# Editing a minibinder against a VapC45 PIN-like protein

Target, a VapC45 PIN-like domain-containing protein from Alphaproteobacteria: MAKLTFYFDRCFGKRLPEFLERANPPFSVEHQHNKRNRFPQDMSDDAWLKICGERGWVAFTHDSKFQHLEVEALAIKQHKVAGFAIWGAQMPTWDKVCLFVRGYPKMMEIIKSEKPPYLYRLRSNARLVKVNLR

Starting binder, 80 residues: SAIARLAAYVERKIAKLVAQISTFGKKDHRIQKKNRKGKATDEELAELDRIADRLARKLHRLMKLVARLVAMILEARRRQ

Computed backbone of the complex, before any changes:
């Protein structure tokens, strides 16, 4: 079975994906600042979601971004993206890292059982709530 | 079942590690804020180094436990 790749939206900066990568996780970590991809500094939300759809990367982002911009939800639908978003107010980087890791088992269940497109919100209690893309 | 009890044990260890990481993460955050203002003492900078080392090791252990939990979940599903 091919190793999963999680792509972390630029809203997390590089610190979060770098910490996860240093932990030697059972998945590949991608983000905008990964030099091997040579992504533009100002890449649009539609552009990176299209890349995720094309490459089969699981998208991970923050809910406040999707709450205000319906375009990202449409891009997830259009590009057939498997998407997960942290739900709630901003929190320190280490709390985001822990929340991602606590949610990882449930995210894996969804990834194994559902075909994209979909979007789930990862709440602060590590529960996943499906978002209606219609 | 034995798998369910083992998974619950692993989940308790995960919760304990998350709490430890969160505690050290808050201290890291406070000192980093002072450091950005140029107000961190030499002792606080040394503490940042110790905290960073500790956090990296705890996160590594946490990822191992979570990967084990996922393996147990997938094994249980295979048996259904």
């Amino acid at each position: 079975m091919a190793k999963l790749t999680f792509y972390f939206d630029r809203c997390f900066g590089k610190r979060l994906p770098e910490f996860l990568e240093r932990a030697n996780p059972p998945f590949s970590v991608e983000h905008q600042h990964n030099k091997r991809n040579r992504f533009p500094q100002d890449m649009s939300d539609d552009a990176w979601l299209k890349i995720c759809g094309e490459r089969g990367w699981v998208a991970f982002t923050h809910d406040s971004k999707f709450q205000h911009l319906e375009v990202e939800a449409l891009a997830i639908k259009q590009h057939k993206v498997a998407g997960f978003a942290i739900w709630g107010a901003q929190m320190p980087t280490w709390d985001k890292v822990c929340l991602f890791v606590r949610g990882y088992p449930k995210m894996m269940e969804i990834i194994k059982s559902e075909k994209p497109p979909y979007l789930y919100r990862l709440r602060s209690n590590a529960r996943l709530v499906k978002v209606n893309l219609r | 079942s034995a798998i369910a009890r083992l998974a619950a044990y692993v989940e308790r260890k995960i919760a304990k590690l998350v709490a430890q990481i969160s505690t050290f993460g808050k201290k890291d955050h406070r000192i980093q804020k002072k450091n950005r203002k140029g107000k961190a003492t030499d002792e606080e900078l040394a503490e940042l180094d110790r905290i960073a080392d500790r956090l990296a090791r705890k996160l590594h252990r946490l990822m191992k436990l979570v990967a084990r939990l996922v393996a147990m979940i997938l094994e249980a599903r295979r048996r259904q």

Two binder helices lie against a mostly helical site. The target offers a nonpolar patch around Phe19, Trp94, Val97, Cys98 and Val101, continuing toward Pro105 and Met108, with charged residues such as Arg15, Arg22 and Glu109 nearby. All structures and binding effects here are computed, not measured. Each design edits the parent, the best binder so far.

## Design 1: Asp28Ala

Alanine goes in place of Asp28, a first-helix residue that forms a salt bridge with target Arg15. What does this do to the strength of the modelled complex?

Prediction: It weakens it. Ala28 only grazes target Trp94, and binder Val70 loses target Tyr104. The missing charge pair is the likely cost. Asp28 stays.

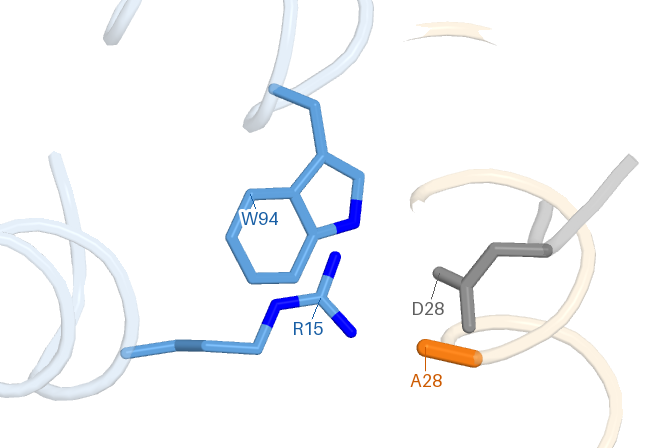
Asp28Ala near target Arg15 and Trp94, with the old side chain gray, the new one orange and target residues blue. In every panel, a dashed line is a polar contact in that particular model; the discussion ignores those that don't recur across predictions.

## Design 2: Asp53Gly and Met63Val

In the second helix, glycine replaces Asp53, which has no steady target contact, and valine replaces Met63, which touches target Ala23, Pro25, Phe27 and Val101. Does the modelled complex tighten or loosen?

Prediction: It tightens. Gly53 makes no lasting contact, Val63 keeps only Ala23 and Pro25, and binder Arg77 gains packing against target Glu109. These contacts do not clearly explain the gain or credit either edit. Both carry forward.

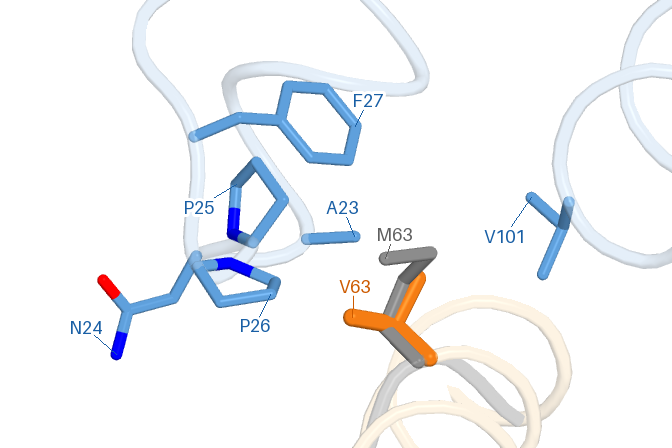
Met63Val beside target Ala23, Pro25, Phe27 and Val101.

## Design 3: Ala56Glu

Glutamate takes the place of Ala56, which brushes target Trp94 from the second helix. How does predicted binding shift, if at all?

Prediction: It shifts upward. Glu56 forms a salt bridge with target Arg22, probably because it supplies both the reach and the negative charge that alanine lacks. Binder Val63 gains target Val101, while Arg77 loses its packing against Glu109. This design becomes the parent.

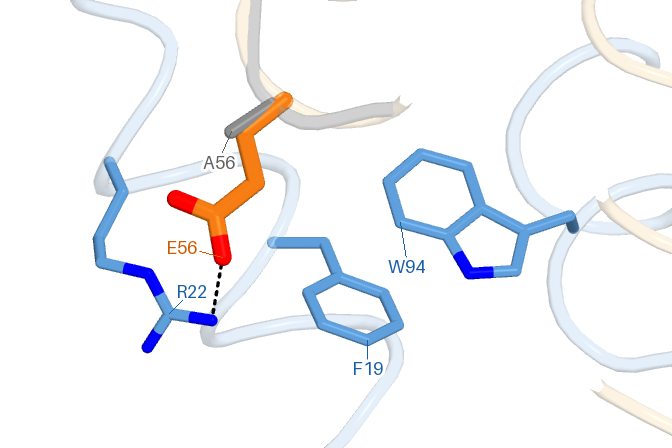
Ala56Glu with target Phe19, Arg22 and Trp94.

## Design 4: Asp28Gln and Leu55Ile

Glutamine replaces Asp28, the partner of target Arg15, and isoleucine replaces Leu55 in the second helix. Both old residues touch target Trp94. Does this pair impair modelled binding?

Prediction: Yes, severely, and no reliable arrangement emerges. Neutral glutamine cannot form the salt bridge, and isoleucine's branch near the backbone may fit poorly. Either could contribute, and neither is kept.

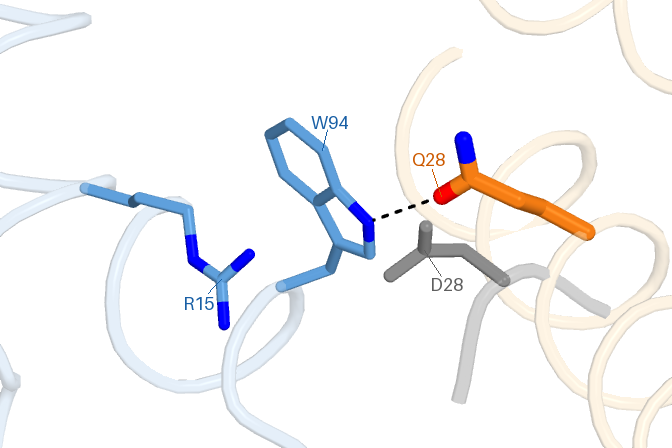
Asp28Gln with target Arg15 and Trp94.

## Design 5: Val63Met

Methionine returns in place of Val63, now resting against target Ala23, Pro25 and Val101. What happens to the computed strength of the complex?

Prediction: Nothing notable. Met63 touches target Pro25, Pro26, Phe27 and Val101. The position seems to accept either nonpolar side chain, so valine alone may not account for the gain in design 2. The parent keeps Val63.

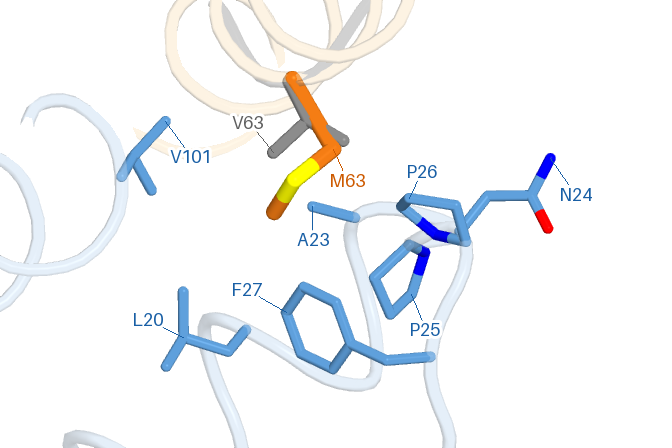
Val63Met beside target Ala23 through Phe27 and Val101.

## Design 6: Gln32Arg and Leu59Asp

Arginine replaces Gln32, which lies against target Arg15. Aspartate replaces Leu59, a second-helix residue nestled among target Phe19, Ala23, Trp94 and Val97. In the model, is the complex tighter or looser?

Prediction: Far looser, with no dependable placement of the binder. Arg32 may repel Arg15, and Asp59 would bury a charge among nonpolar groups. Their effects cannot be separated, and both are dropped.

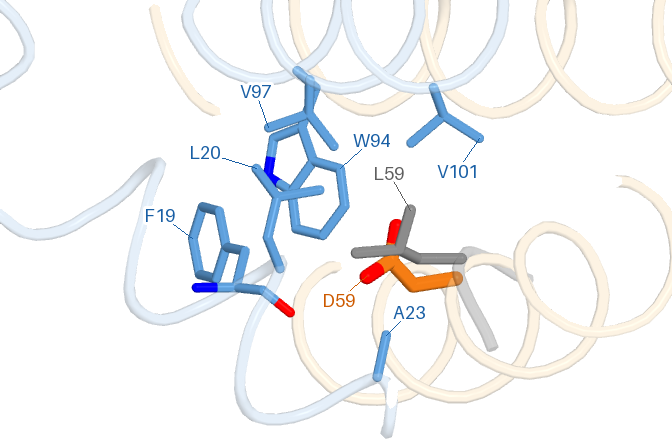
Leu59Asp overlaid on the parent's pose, near target Phe19, Ala23, Trp94 and Val97.

## Design 7: Ile21Leu

Leucine goes in place of Ile21, which meets target Trp94 and Cys98 from the first helix. Which way, if any, does predicted binding move?

Prediction: Upward. Leu21 adds target Phe19 and Val97, and the binder repositions, bringing its Ile14 against target Val101, Arg102 and Pro105. Binder Ser22, His29 and Leu55 give up target Asp95, Pro92 and Trp94, respectively. Branching farther from the backbone plausibly lets leucine settle deeper into the patch. This is the new parent.

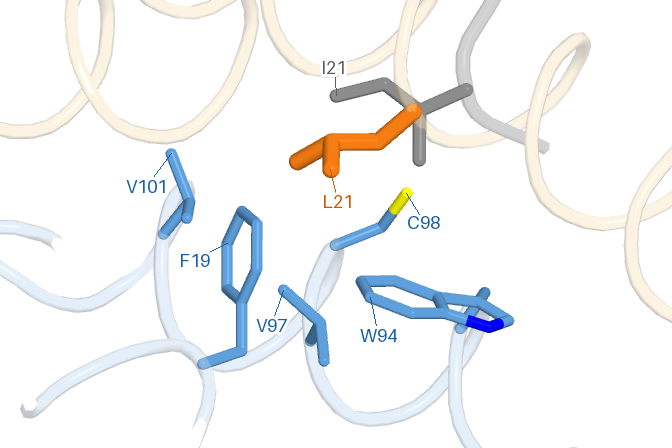
Ile21Leu among target Phe19, Trp94, Val97, Cys98 and Val101.

## Design 8: Glu56Asp and His60Trp

Aspartate replaces Glu56, which pairs with target Arg22 and touches Phe19 and Ala23. Tryptophan replaces His60, one turn along, which hydrogen-bonds to the backbone of target Ala23 and Asn24. Is computed binding impaired?

Prediction: Yes, badly, and the binder's position becomes uncertain. Aspartate may fall short of Arg22, and tryptophan may disrupt the backbone bonds. This design alone cannot tell which matters. Neither edit is retained.

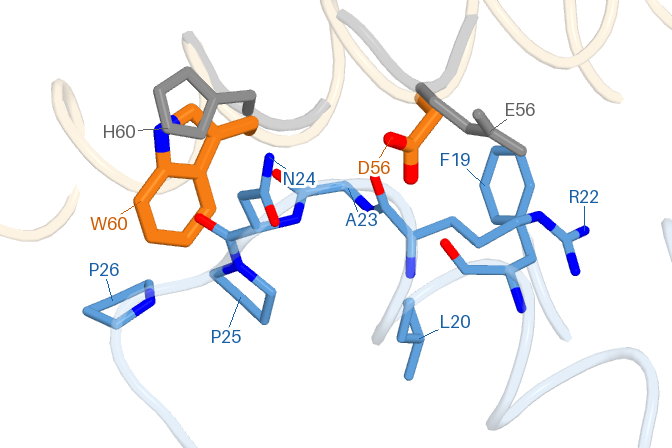
Glu56Asp and His60Trp overlaid on the parent's pose, near target Arg22, Ala23 and Asn24.

## Design 9: Phe24His

Histidine takes the place of Phe24, a first-helix residue leaning on target Trp94. What does this do to the modelled complex's strength?

Prediction: It weakens it greatly. His24 holds no steady contact, and binder Ile14 loses its three target partners, although binder His29 gains target Pro92, and Leu55 and Leu59 gain Trp94. The smaller, more polar ring probably covers the tryptophan poorly. Phe24 stays.

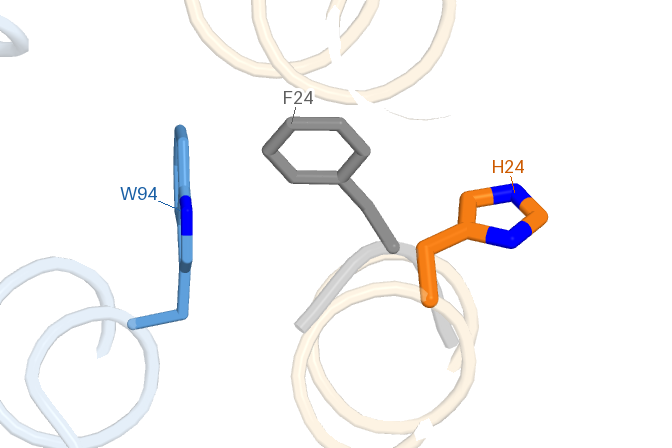
Phe24His beside target Trp94.

## Design 10: Val18Phe

Phenylalanine replaces Val18, which faces target Cys98, Val101 and Arg102 from the first helix. Does the computed complex tighten or loosen?

Prediction: It loosens sharply, and no trustworthy pose is found. The helices probably approach too closely here to admit an aromatic ring. Val18 remains.

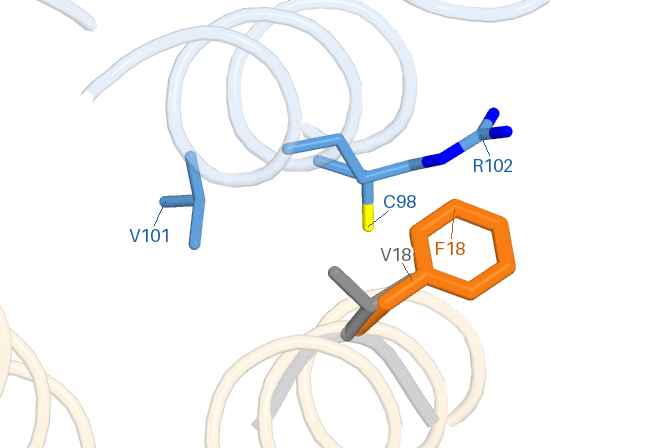
Val18Phe overlaid on the parent's pose, with target Cys98, Val101 and Arg102.

## Design 11: His60Trp

The sole edit is tryptophan in place of His60, the hydrogen-bond partner of the target backbone at Ala23 and Asn24. Does predicted binding shift?

Prediction: It shifts far downward, with no reliable placement. The larger ring likely cannot reproduce histidine's bonding geometry. This edit could account for design 8 by itself, leaving the effect of Asp56 unknown. His60 stays.

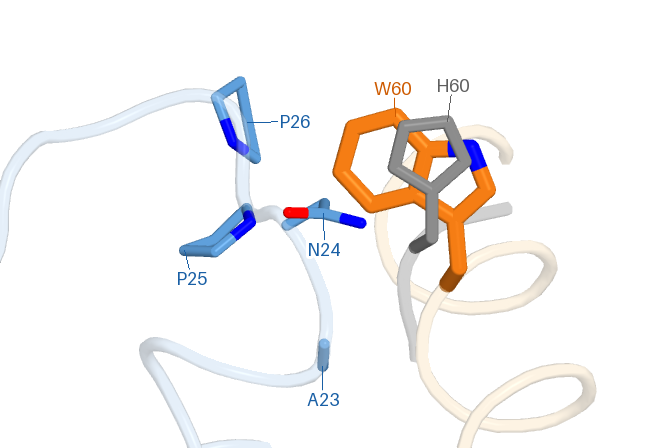
His60Trp beside target Ala23, Asn24, Pro25 and Pro26.

## Design 12: Leu21Gln and Leu59His

Glutamine replaces Leu21, which contacts target Phe19, Trp94, Val97 and Cys98. Histidine replaces Leu59, now against target Phe19, Leu20 and Ala23. Does binding suffer in the model?

Prediction: Yes, heavily, and the docking is left unresolved. Both edits put polar groups on a greasy surface, which probably repays little of the cost of shedding water. Neither can be singled out, and both leucines stay.

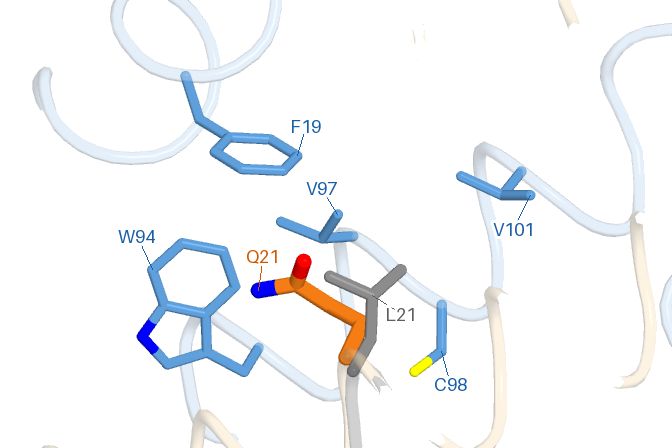
Leu21Gln overlaid on the parent's pose, among target Phe19, Trp94, Val97 and Cys98.

## Design 13: Ile14Leu

Leucine goes in place of Ile14, which touches target Val101, Arg102 and Pro105 from the first helix. How does the complex's predicted strength respond?

Prediction: It drops steeply. Leu14 keeps the same three partners, while binder Leu21 trades target Cys98 for Val101. The contacts do not explain so large a loss. Ile14 is retained.

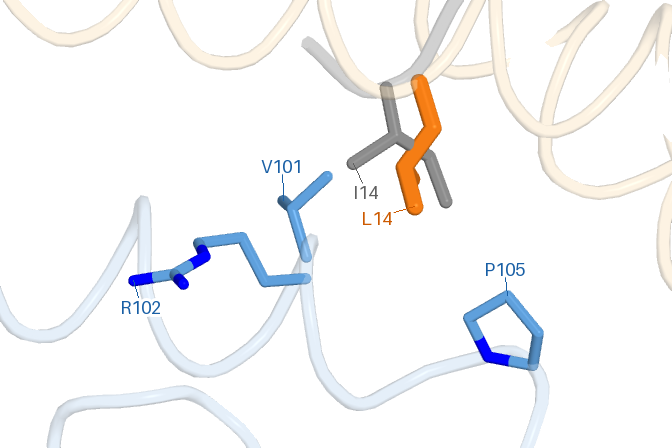
Ile14Leu with target Val101, Arg102 and Pro105.

## Design 14: Val70Lys

Lysine replaces Val70, a second-helix residue against target Met108, Glu109 and Lys112. Does the modelled complex become tighter or looser?

Prediction: Much looser, with no convincing pose. Although Glu109 offers an opposite charge, lysine may be too long for this spot and may repel Lys112. Val70 stays.

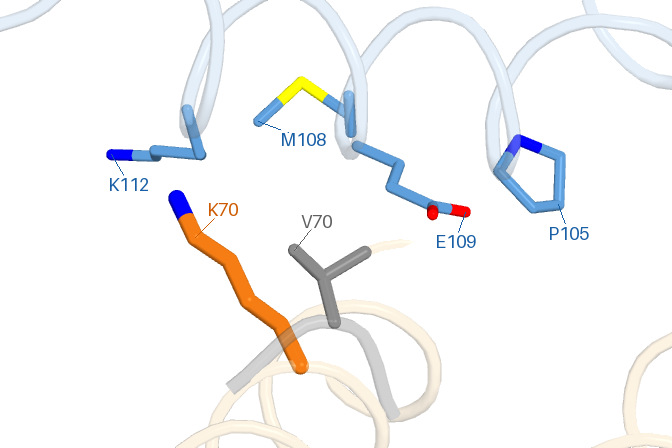
Val70Lys overlaid on the parent's pose, near target Pro105, Met108, Glu109 and Lys112.

## Design 15: Val66Ile

Isoleucine takes the place of Val66, which sits against target Tyr104, Pro105 and Met108 in mid-helix. How does computed binding shift, if at all?

Prediction: It hardly shifts. Ile66 keeps Tyr104 and Pro105 but not Met108; binder Ile14 loses target Val101, and Val70 loses Glu109. The extra carbon seems tolerated without adding anything. The parent keeps Val66.

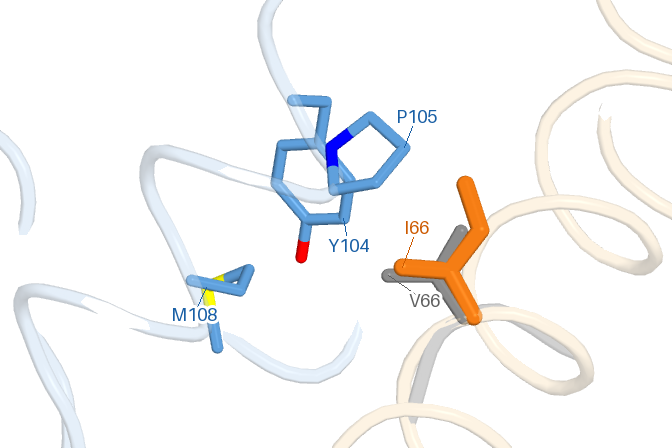
Val66Ile with target Tyr104, Pro105 and Met108.

## Design 16: Leu21Ile and Arg57Lys

Isoleucine replaces Leu21, which touches target Phe19, Trp94, Val97 and Cys98. Lysine replaces Arg57, a second-helix residue with no steady target contact. Is predicted binding impaired?

Prediction: Yes. Ile21 keeps only Trp94 and Cys98, and Lys57 makes no lasting contact. The binder repositions: Ile14 loses its partners, while Ser22, His29 and Leu55 regain theirs. This mirrors design 7, pointing to position 21 as the likely cause. Neither edit is kept.

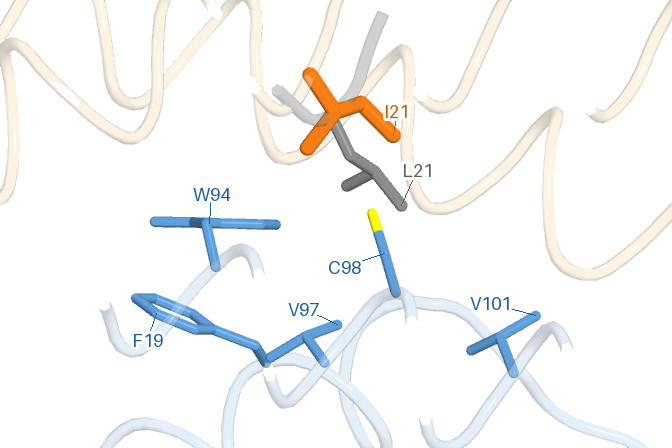
Leu21Ile among target Phe19, Trp94, Val97, Cys98 and Val101.

## What the predictions favor

The best binder is design 7, carrying Ile21Leu, Asp53Gly, Ala56Glu and Met63Val. Its interface is modelled with confidence, and its predicted binding is far better than the starting binder's.

Final sequence: SAIARLAAYVERKIAKLVAQLSTFGKKDHRIQKKNRKGKATDEELAELDRIAGRLERKLHRLVKLVARLVAMILEARRRQ

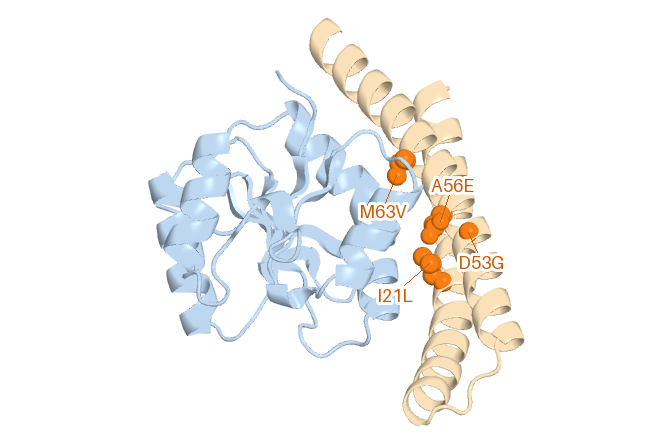
The final complex, with the target pale blue, the binder pale orange and the changed side chains as orange spheres.

The predictions favor a closely fitted nonpolar face. On the binder's first helix, that means isoleucine at 14, a small residue such as valine at 18, leucine at 21 and phenylalanine at 24, covering the target from Trp94 to Pro105. The second helix contributes Leu59 against target Phe19 and Val70 against target Met108. Position 63 accepts valine or methionine, and 66 valine or isoleucine.

Around that face, the models favor binder Asp28 and Glu56 opposite target Arg15 and Arg22, and His60 bonded to the target backbone. Binder Arg77 also pairs with target Glu109, though no edit tests it.

They disfavor aromatic bulk at 18, tryptophan at 60, histidine at 24, lysine at 70 and loss of the charge at 28. Polar residues at 21 and 59 also look unfavorable, though they appear only in paired edits. Even leucine and isoleucine are not interchangeable here: the same swap improves predicted binding at 21 and greatly weakens it at 14.